# Fitting a minibinder to the loops and strands of a HutD-family protein

A site that mixes oily and polar groups poses an awkward problem. Covering its hydrophobic side chains is favorable, but it can also strip water from neighboring charges and backbone groups, which then need new partners. The target here, a bacterial HutD-family protein, presented such a mixture to an 87-residue minibinder.

Target sequence: MRYLQKSTYTSMPWKNGGGITTEIIVHPANASMADFDWRISMADVAQDGPFSIFPGIDRTLCILEGAGMSLSIDEREPVVLAMDSDPLPFAADVPVNAVLTGGSIVDLNVMSRRGHYAHRVERHRGALTVRSAASTMTIIFATDPVTVSSGSEIMHLQRRDSLLLERGAGFTAQAIEKDGRFFVVTFDQV

Starting binder: MSEEELEVVVPREDIANDSQEGGLILQARLDGNRYVFMLSQSPDSYLVYAYRIGKDGVETVYEDPIDEDDVTVTSEGDVIIRLKKKR

A model of the two together, with the target as the first chain:
Amino acid sequence: MRYLQKSTYTSMPWKNGGGITTEIIVHPANASMADFDWRISMADVAQDGPFSIFPGIDRTLCILEGAGMSLSIDEREPVVLAMDSDPLPFAADVPVNAVLTGGSIVDLNVMSRRGHYAHRVERHRGALTVRSAASTMTIIFATDPVTVSSGSEIMHLQRRDSLLLERGAGFTAQAIEKDGRFFVVTFDQV
Amino acid sequence: MSEEELEVVVPREDIANDSQEGGLILQARLDGNRYVFMLSQSPDSYLVYAYRIGKDGVETVYEDPIDEDDVTVTSEGDVIIRLKKKR
Repeated sequence: MRYLQKSTYTSMPWKNGGGITTEIIVHPANASMADFDWRISMADVAQDGPFSIFPGIDRTLCILEGAGMSLSIDEREPVVLAMDSDPLPFAADVPVNAVLTGGSIVDLNVMSRRGHYAHRVERHRGALTVRSAASTMTIIFATDPVTVSSGSEIMHLQRRDSLLLERGAGFTAQAIEKDGRFFVVTFDQV
Repeated sequence: MSEEELEVVVPREDIANDSQEGGLILQARLDGNRYVFMLSQSPDSYLVYAYRIGKDGVETVYEDPIDEDDVTVTSEGDVIIRLKKKR
């Protein structure tokens, strides 16, 4: 297990004052925005606007805090993404525009390089047990405090902490509060 | 100087802020092609990515760091980017 406390994340306030981007983890380590194979980040967003285009990247977006946003993705009808919405996967190499529906938000952003890795993002509540999966990389992101056990190791995550499991490891996650929530992000090489 | 250097002028109406990473998104049309330039924010510089967008998808055409001195904002609000030819 590799524990990632939120206090160790790299945060970059935007020069225009419109938000903050926080990188949770990137693979390979220290990869740039041009070079990553997969990346997990948060954004504190206080303004409407377009998304950058990332050639060959797939993305999944989740709302962690705030009313949400309306996303116009590649000329499709707008989709409203709110805190109770399922994680929304879409291509990161098409035009996207976001309009905040009710003030600032915080979102969770998961990206992977198409053809190198595929990812899934699942929101869970309460408890979850997952058996081992041979080559899957798993990151658990706590929206509420959660205890995670894997093998003989136990880790207690606070709000917005993350945990990187050993490749292929099974785990049991138990929120401290009965209805506490957490995300499970998986990456598989393709 | 005239070879190996590209100057791109982007009208202010074609400039936007990236709502996830906080950089600038600049659109230009050149020789019938649509280009998107992205100035990613970093602590020490701007990283510039340029893409050609066509029917067959997106092609990366430039990805090098630039100095702030190679980015000029005109009195009209347009942005001028000076790019060095990729070696």

All structures and binding outcomes here were predicted from a modeled interface, not measured. Each trial made mutations in the template, meaning the best binder so far.

## The central loop and the flanking strands

Trial 1 was Q20W+Y49F: a worse predicted binder. The binder's Q20 had hydrogen-bonded to target T21 and D107 and rested against F51, while binder Y49 met target A34. The variant could not be placed reliably. Tryptophan may have been too bulky for glutamine's polar niche, though neither mutation was tested alone.

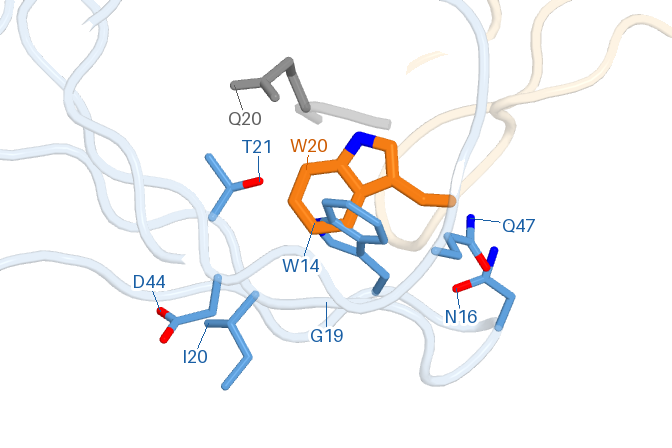
Q20W laid onto the template's pose, with the old side chain gray, the new one orange and target residues, including W14, N16 and T21, blue. Here and below, any dashes link polar atoms that lie close in one sampled model; some don't hold up in repeat predictions, and the text doesn't count them.

In trial 2's E21F variant, predicted recognition of the target was poorer than in the template. The glutamate had formed a salt bridge with target R39 and touched M33. No dependable arrangement emerged for the variant, but losing that charge pairing was a plausible cause.

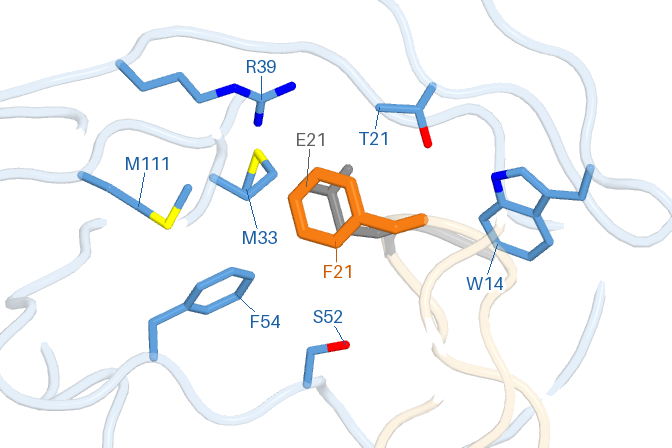
E21F amid target W14, M33, R39 and F54.

Modeled binding by trial 3's Q41S+Y46E variant resembled that of the template. Binder Q41 had lain along target residues 12–15, and binder Y46 had hydrogen-bonded to target K15. Neither replacement held a lasting contact, while binder S19 gained one with target F51. The lost interactions appeared dispensable, and the starting design remained the template.

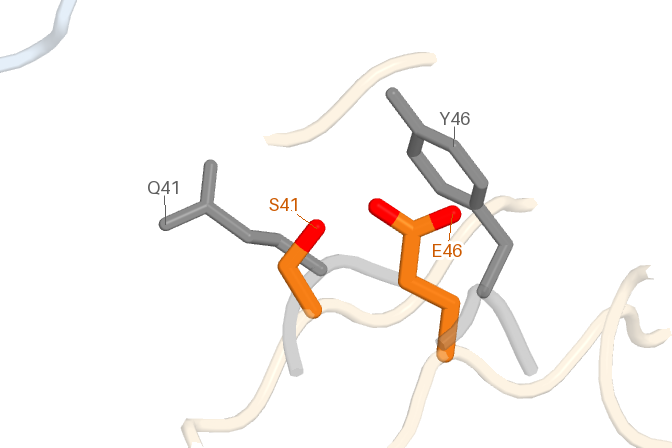
Q41S+Y46E, with the old binder laid onto the new pose and no target residue near enough to draw.

## Around the central loop

Trial 4 was N17M+G23I: a better predicted binder. Methionine gave up asparagine's hydrogen bond to target N16 but stayed against that residue, and isoleucine reached target F54, which glycine had not engaged. The added hydrophobic contact may have outweighed packing lost elsewhere on target P50, F51 and I53. Both mutations entered the template.

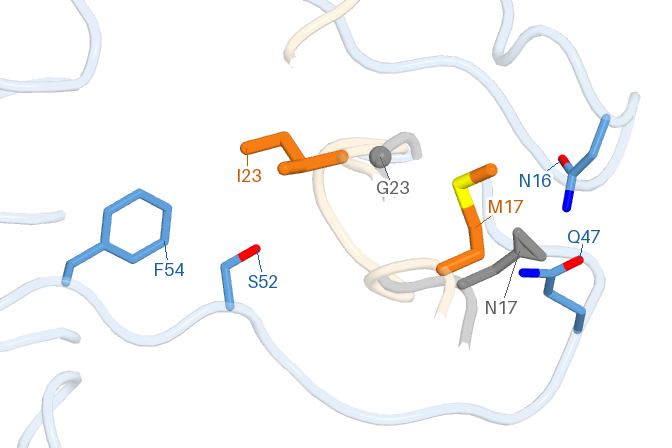
N17M+G23I with target N16, Q47, S52 and F54.

In trial 5's D18G+E21G variant, computed recognition was far poorer than in the template. Binder D18 had hydrogen-bonded to both the backbone and side chain of target S52, and binder E21 had paired with target R39. The variant's position was uncertain, but the glycines removed both carboxylates and probably made the loop more flexible.

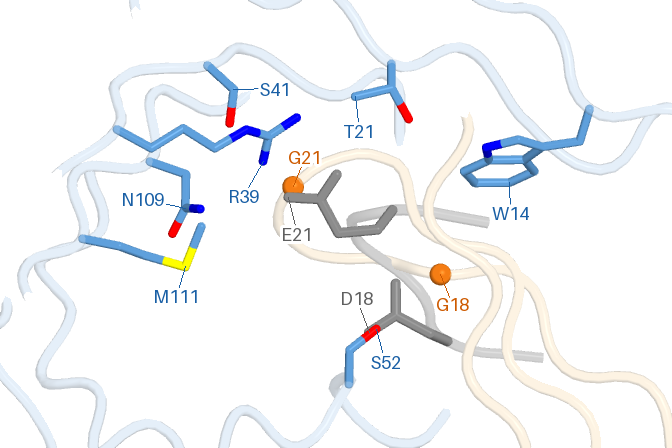
D18G+E21G near target R39, S41 and S52.

Predicted binding by trial 6's Q20I+G22V variant fell far behind the template's. Isoleucine could not reproduce glutamine's hydrogen bond to target D107, and valine added a branched side chain where glycine had only grazed target W14 and T21. Either could have disrupted the fit, and there was no trustworthy complex to tell them apart.

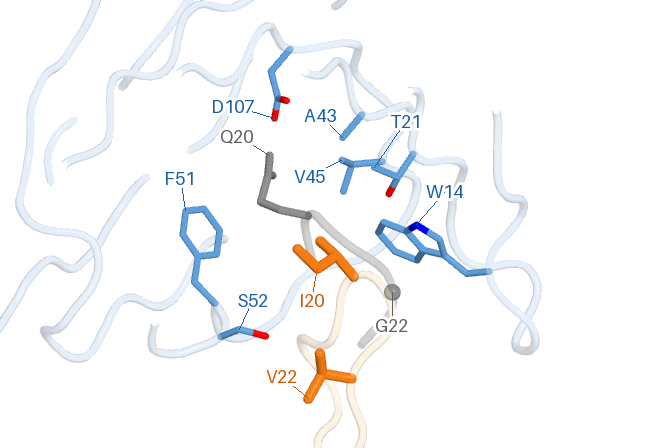
Q20I+G22V laid onto the template's pose, near target W14, T21, F51 and D107.

Trial 7 was S19I+Y49M: a far better predicted binder. Isoleucine traded serine's side-chain hydrogen bonds to the backbone of target G49 and P50 for packing against V45 and F51, keeping the backbone-to-backbone bond with P50. Methionine touched target M33 as well as A34. Binder Q20 also gained contacts with target S41 and N109, and binder A16 returned to target P50. Better hydrophobic fit may have seated the whole loop more snugly. Both mutations were carried forward.

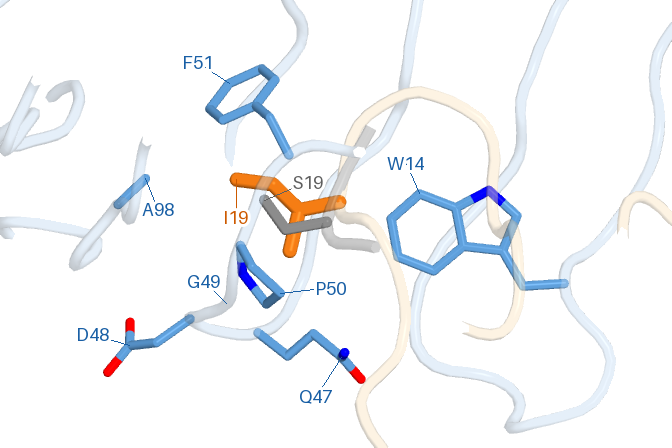
S19I beside target G49, P50 and F51.

## The target's M33 and I53 loops

In trial 8's E21S+S40P variant, modeled recognition was poorer than in the template. Serine made a backbone hydrogen bond to target T21, and proline settled against target M33. However, the salt bridge to target R39 disappeared, as did the bond from binder Q20 to target S41. The new contacts apparently did not repay those polar losses.

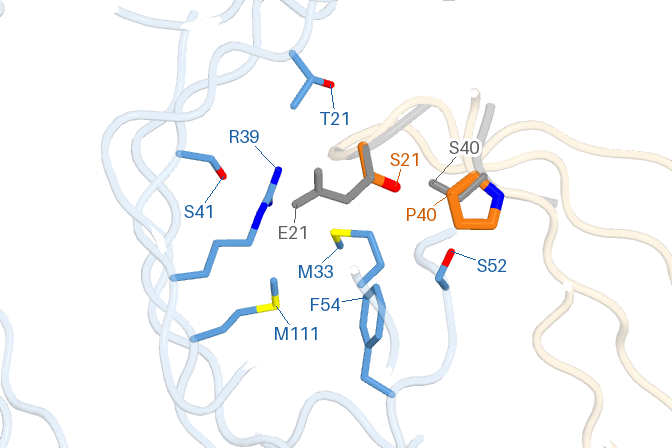
E21S+S40P with target T21, M33, R39 and S41.

Computed binding by trial 9's M17H+L47Y variant trailed that of the template. Histidine restored a hydrogen bond to target N16 but lacked the contact methionine now made with W14. Tyrosine pressed on target A34, which leucine had only brushed, while binder E63 lost its contact there. The ring may simply have displaced a useful neighbor.

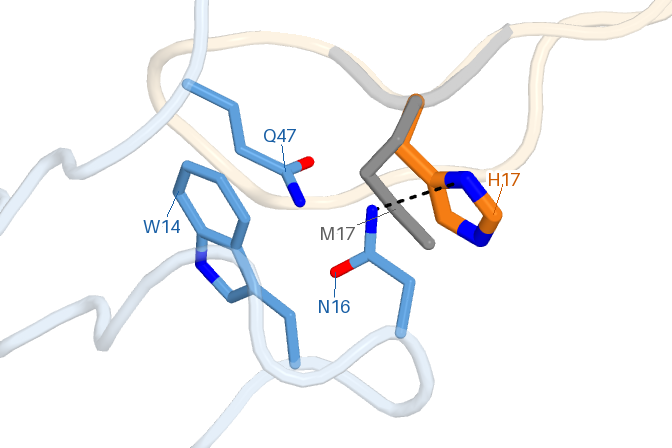
M17H beside target W14, N16 and Q47.

Trial 10 was M49Y+Y51F: a far worse predicted binder. Tyrosine kept methionine's contacts with target M33 and A34 and added a hydrogen bond to A34's backbone, while phenylalanine stayed on target P55. Binder E21 gained a bond to target S41, and binder E63 again left target A34. These modest shifts did not explain so large a drop.

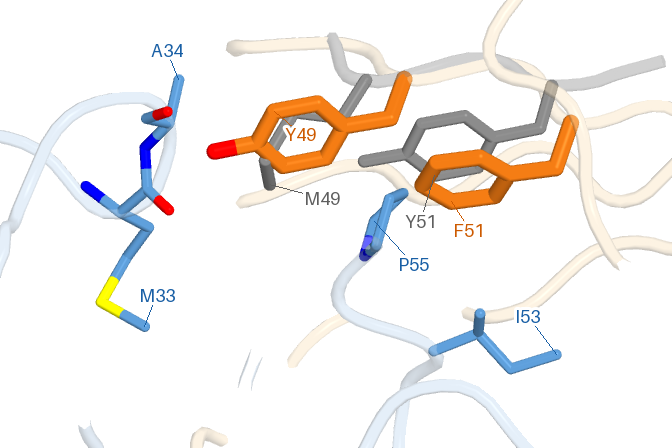
M49Y+Y51F with target M33, A34, I53 and P55.

In trial 11's M38Q variant, predicted recognition improved over the template. Glutamine lost methionine's contact with target F54 but remained against S52 and I53, adding a hydrogen bond to I53's backbone. Loops often leave backbone groups available for pairing, and an amide of about methionine's length seemed well suited to this one. Q38 joined the template.

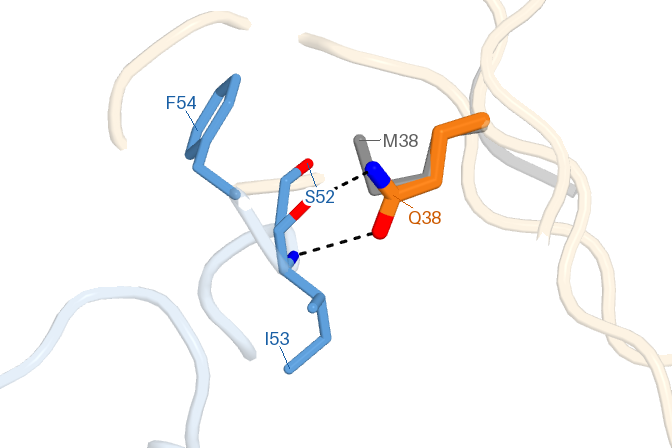
M38Q against target S52, I53 and F54.

## Side-chain shape in the central loop

Modeled binding by trial 12's I19L+G22S+Q38M variant lagged far behind the template's. Leucine touched target V45 and Q47 but lost G49, F51 and the backbone bond to P50. Serine hydrogen-bonded to target T21, and neighboring contacts rearranged, suggesting a shifted loop. Restoring methionine also removed the bond to target I53, undoing the previous trial's mutation.

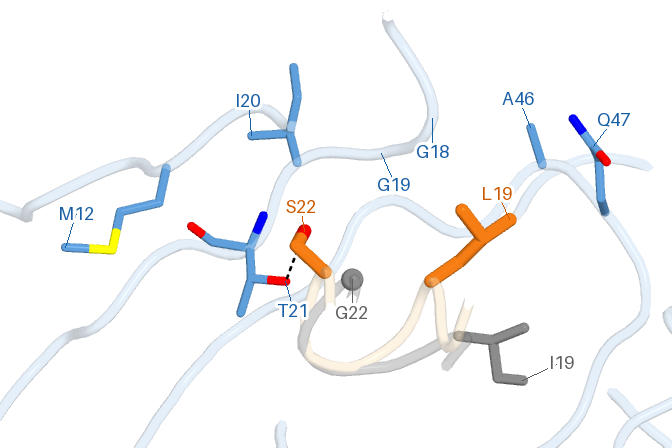
I19L+G22S near target T21, A46 and Q47.

Trial 13 was A16T+I19V+Q20V: a worse predicted binder. Threonine stayed on target P50, and both valines preserved their predecessors' packing partners. Binder V20, however, could not make glutamine's hydrogen bonds to target S41 and D107, and binder D18 lost its bond to the backbone of target S52. The polar losses seemed the likeliest cause.

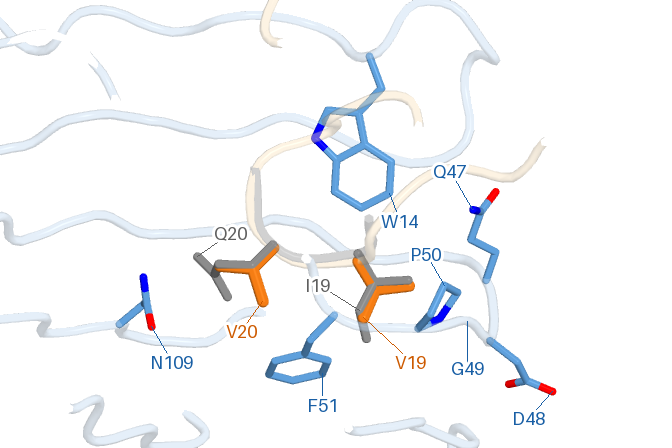
I19V+Q20V with target Q47, P50, F51 and N109.

In trial 14's E21L+G22L variant, computed recognition was far poorer than in the template. The leucines found hydrophobic partners in target F54 and W14, respectively. But the salt bridge to target R39 vanished, and binder I19 lost both its contact with target G49 and its backbone bond to P50. Accommodating the leucines may have pulled the loop out of register.

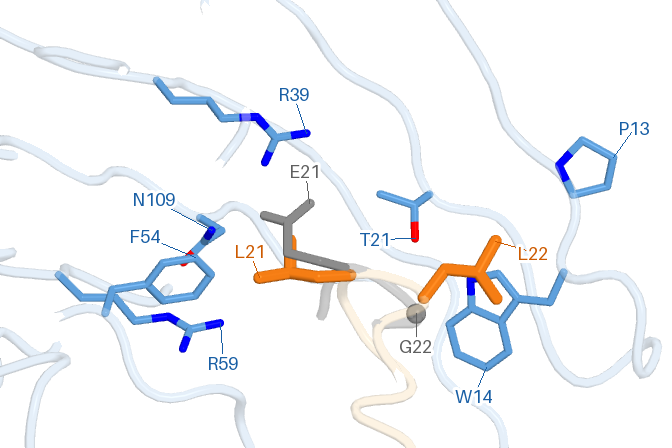
E21L+G22L among target W14, R39 and F54.

## The rim and beyond

Predicted binding by trial 15's D67P variant resembled that of the template. Neither aspartate nor proline engaged the target consistently, so this binder loop seemed to tolerate a stiffer, uncharged residue. The mutation was not kept.

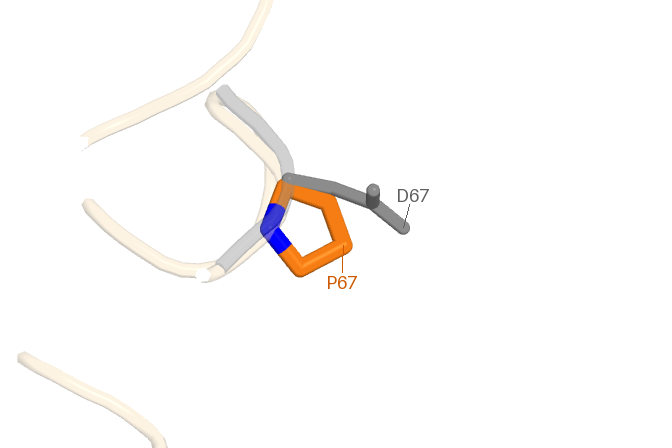
D67P, with no target residue close enough to draw.

Trial 16 was Q27Y+S42E+T72E: a better predicted binder. None of the original residues had held a persistent target contact. Afterward, binder Y27 skimmed target P50, binder E42 grazed target S32, and binder E72 remained unengaged. Such faint contacts did not account for the gain. All three mutations were kept.

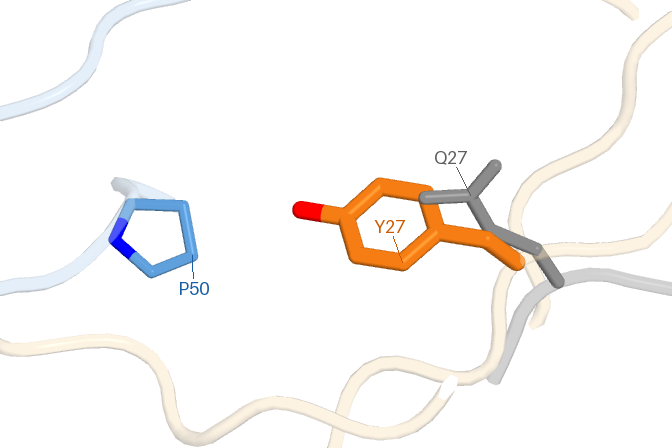
Q27Y near target P50.

## What this target wants from a binder

The best design carried N17M+S19I+G23I+Q27Y+M38Q+S42E+Y49M+T72E. Its interface was modeled with confidence, and it was predicted to bind far better than the starting design.

Final binder: MSEEELEVVVPREDIAMDIQEGILILYARLDGNRYVFQLSQEPDSYLVMAYRIGKDGVETVYEDPIDEDDVEVTSEGDVIIRLKKKR

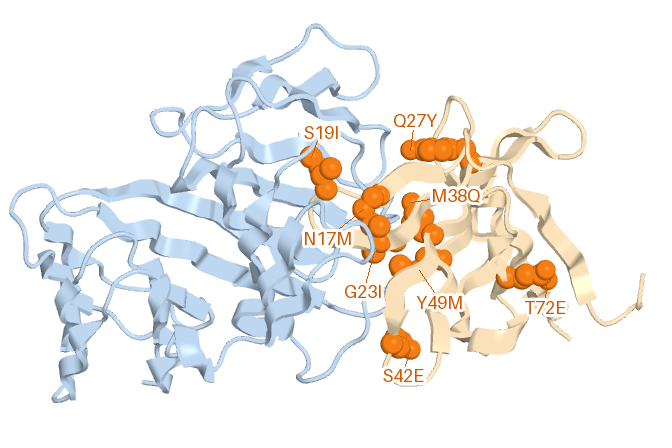
The whole final complex, with the target pale blue, the binder pale orange and side chains that differ from the start as orange spheres.

The predictions favored a polar core in and beside the binder's central loop: aspartate at 18 for target S52, glutamine at 20 for target S41 and D107, and glutamate at 21 for target R39. Around it they favored hydrophobic side chains, though these arrived in pairs and shared the credit: methionine at 17 for target W14 and N16, isoleucine at 19 for target V45 and F51, isoleucine at 23 for target F54, and methionine at 49 for target M33 and A34. Glutamine at 38, bonding to the backbone of target I53, was the only gain traced to a single mutation.

The predictions argued against removing the core's polar groups or replacing binder G22, although only position 21 was ever changed alone. Variants that put aromatic rings at binder positions 47 or 49 also fared worse, always alongside other mutations. New contacts were no guarantee of progress: every predicted improvement kept binder D18, Q20, E21 and G22 and built around them.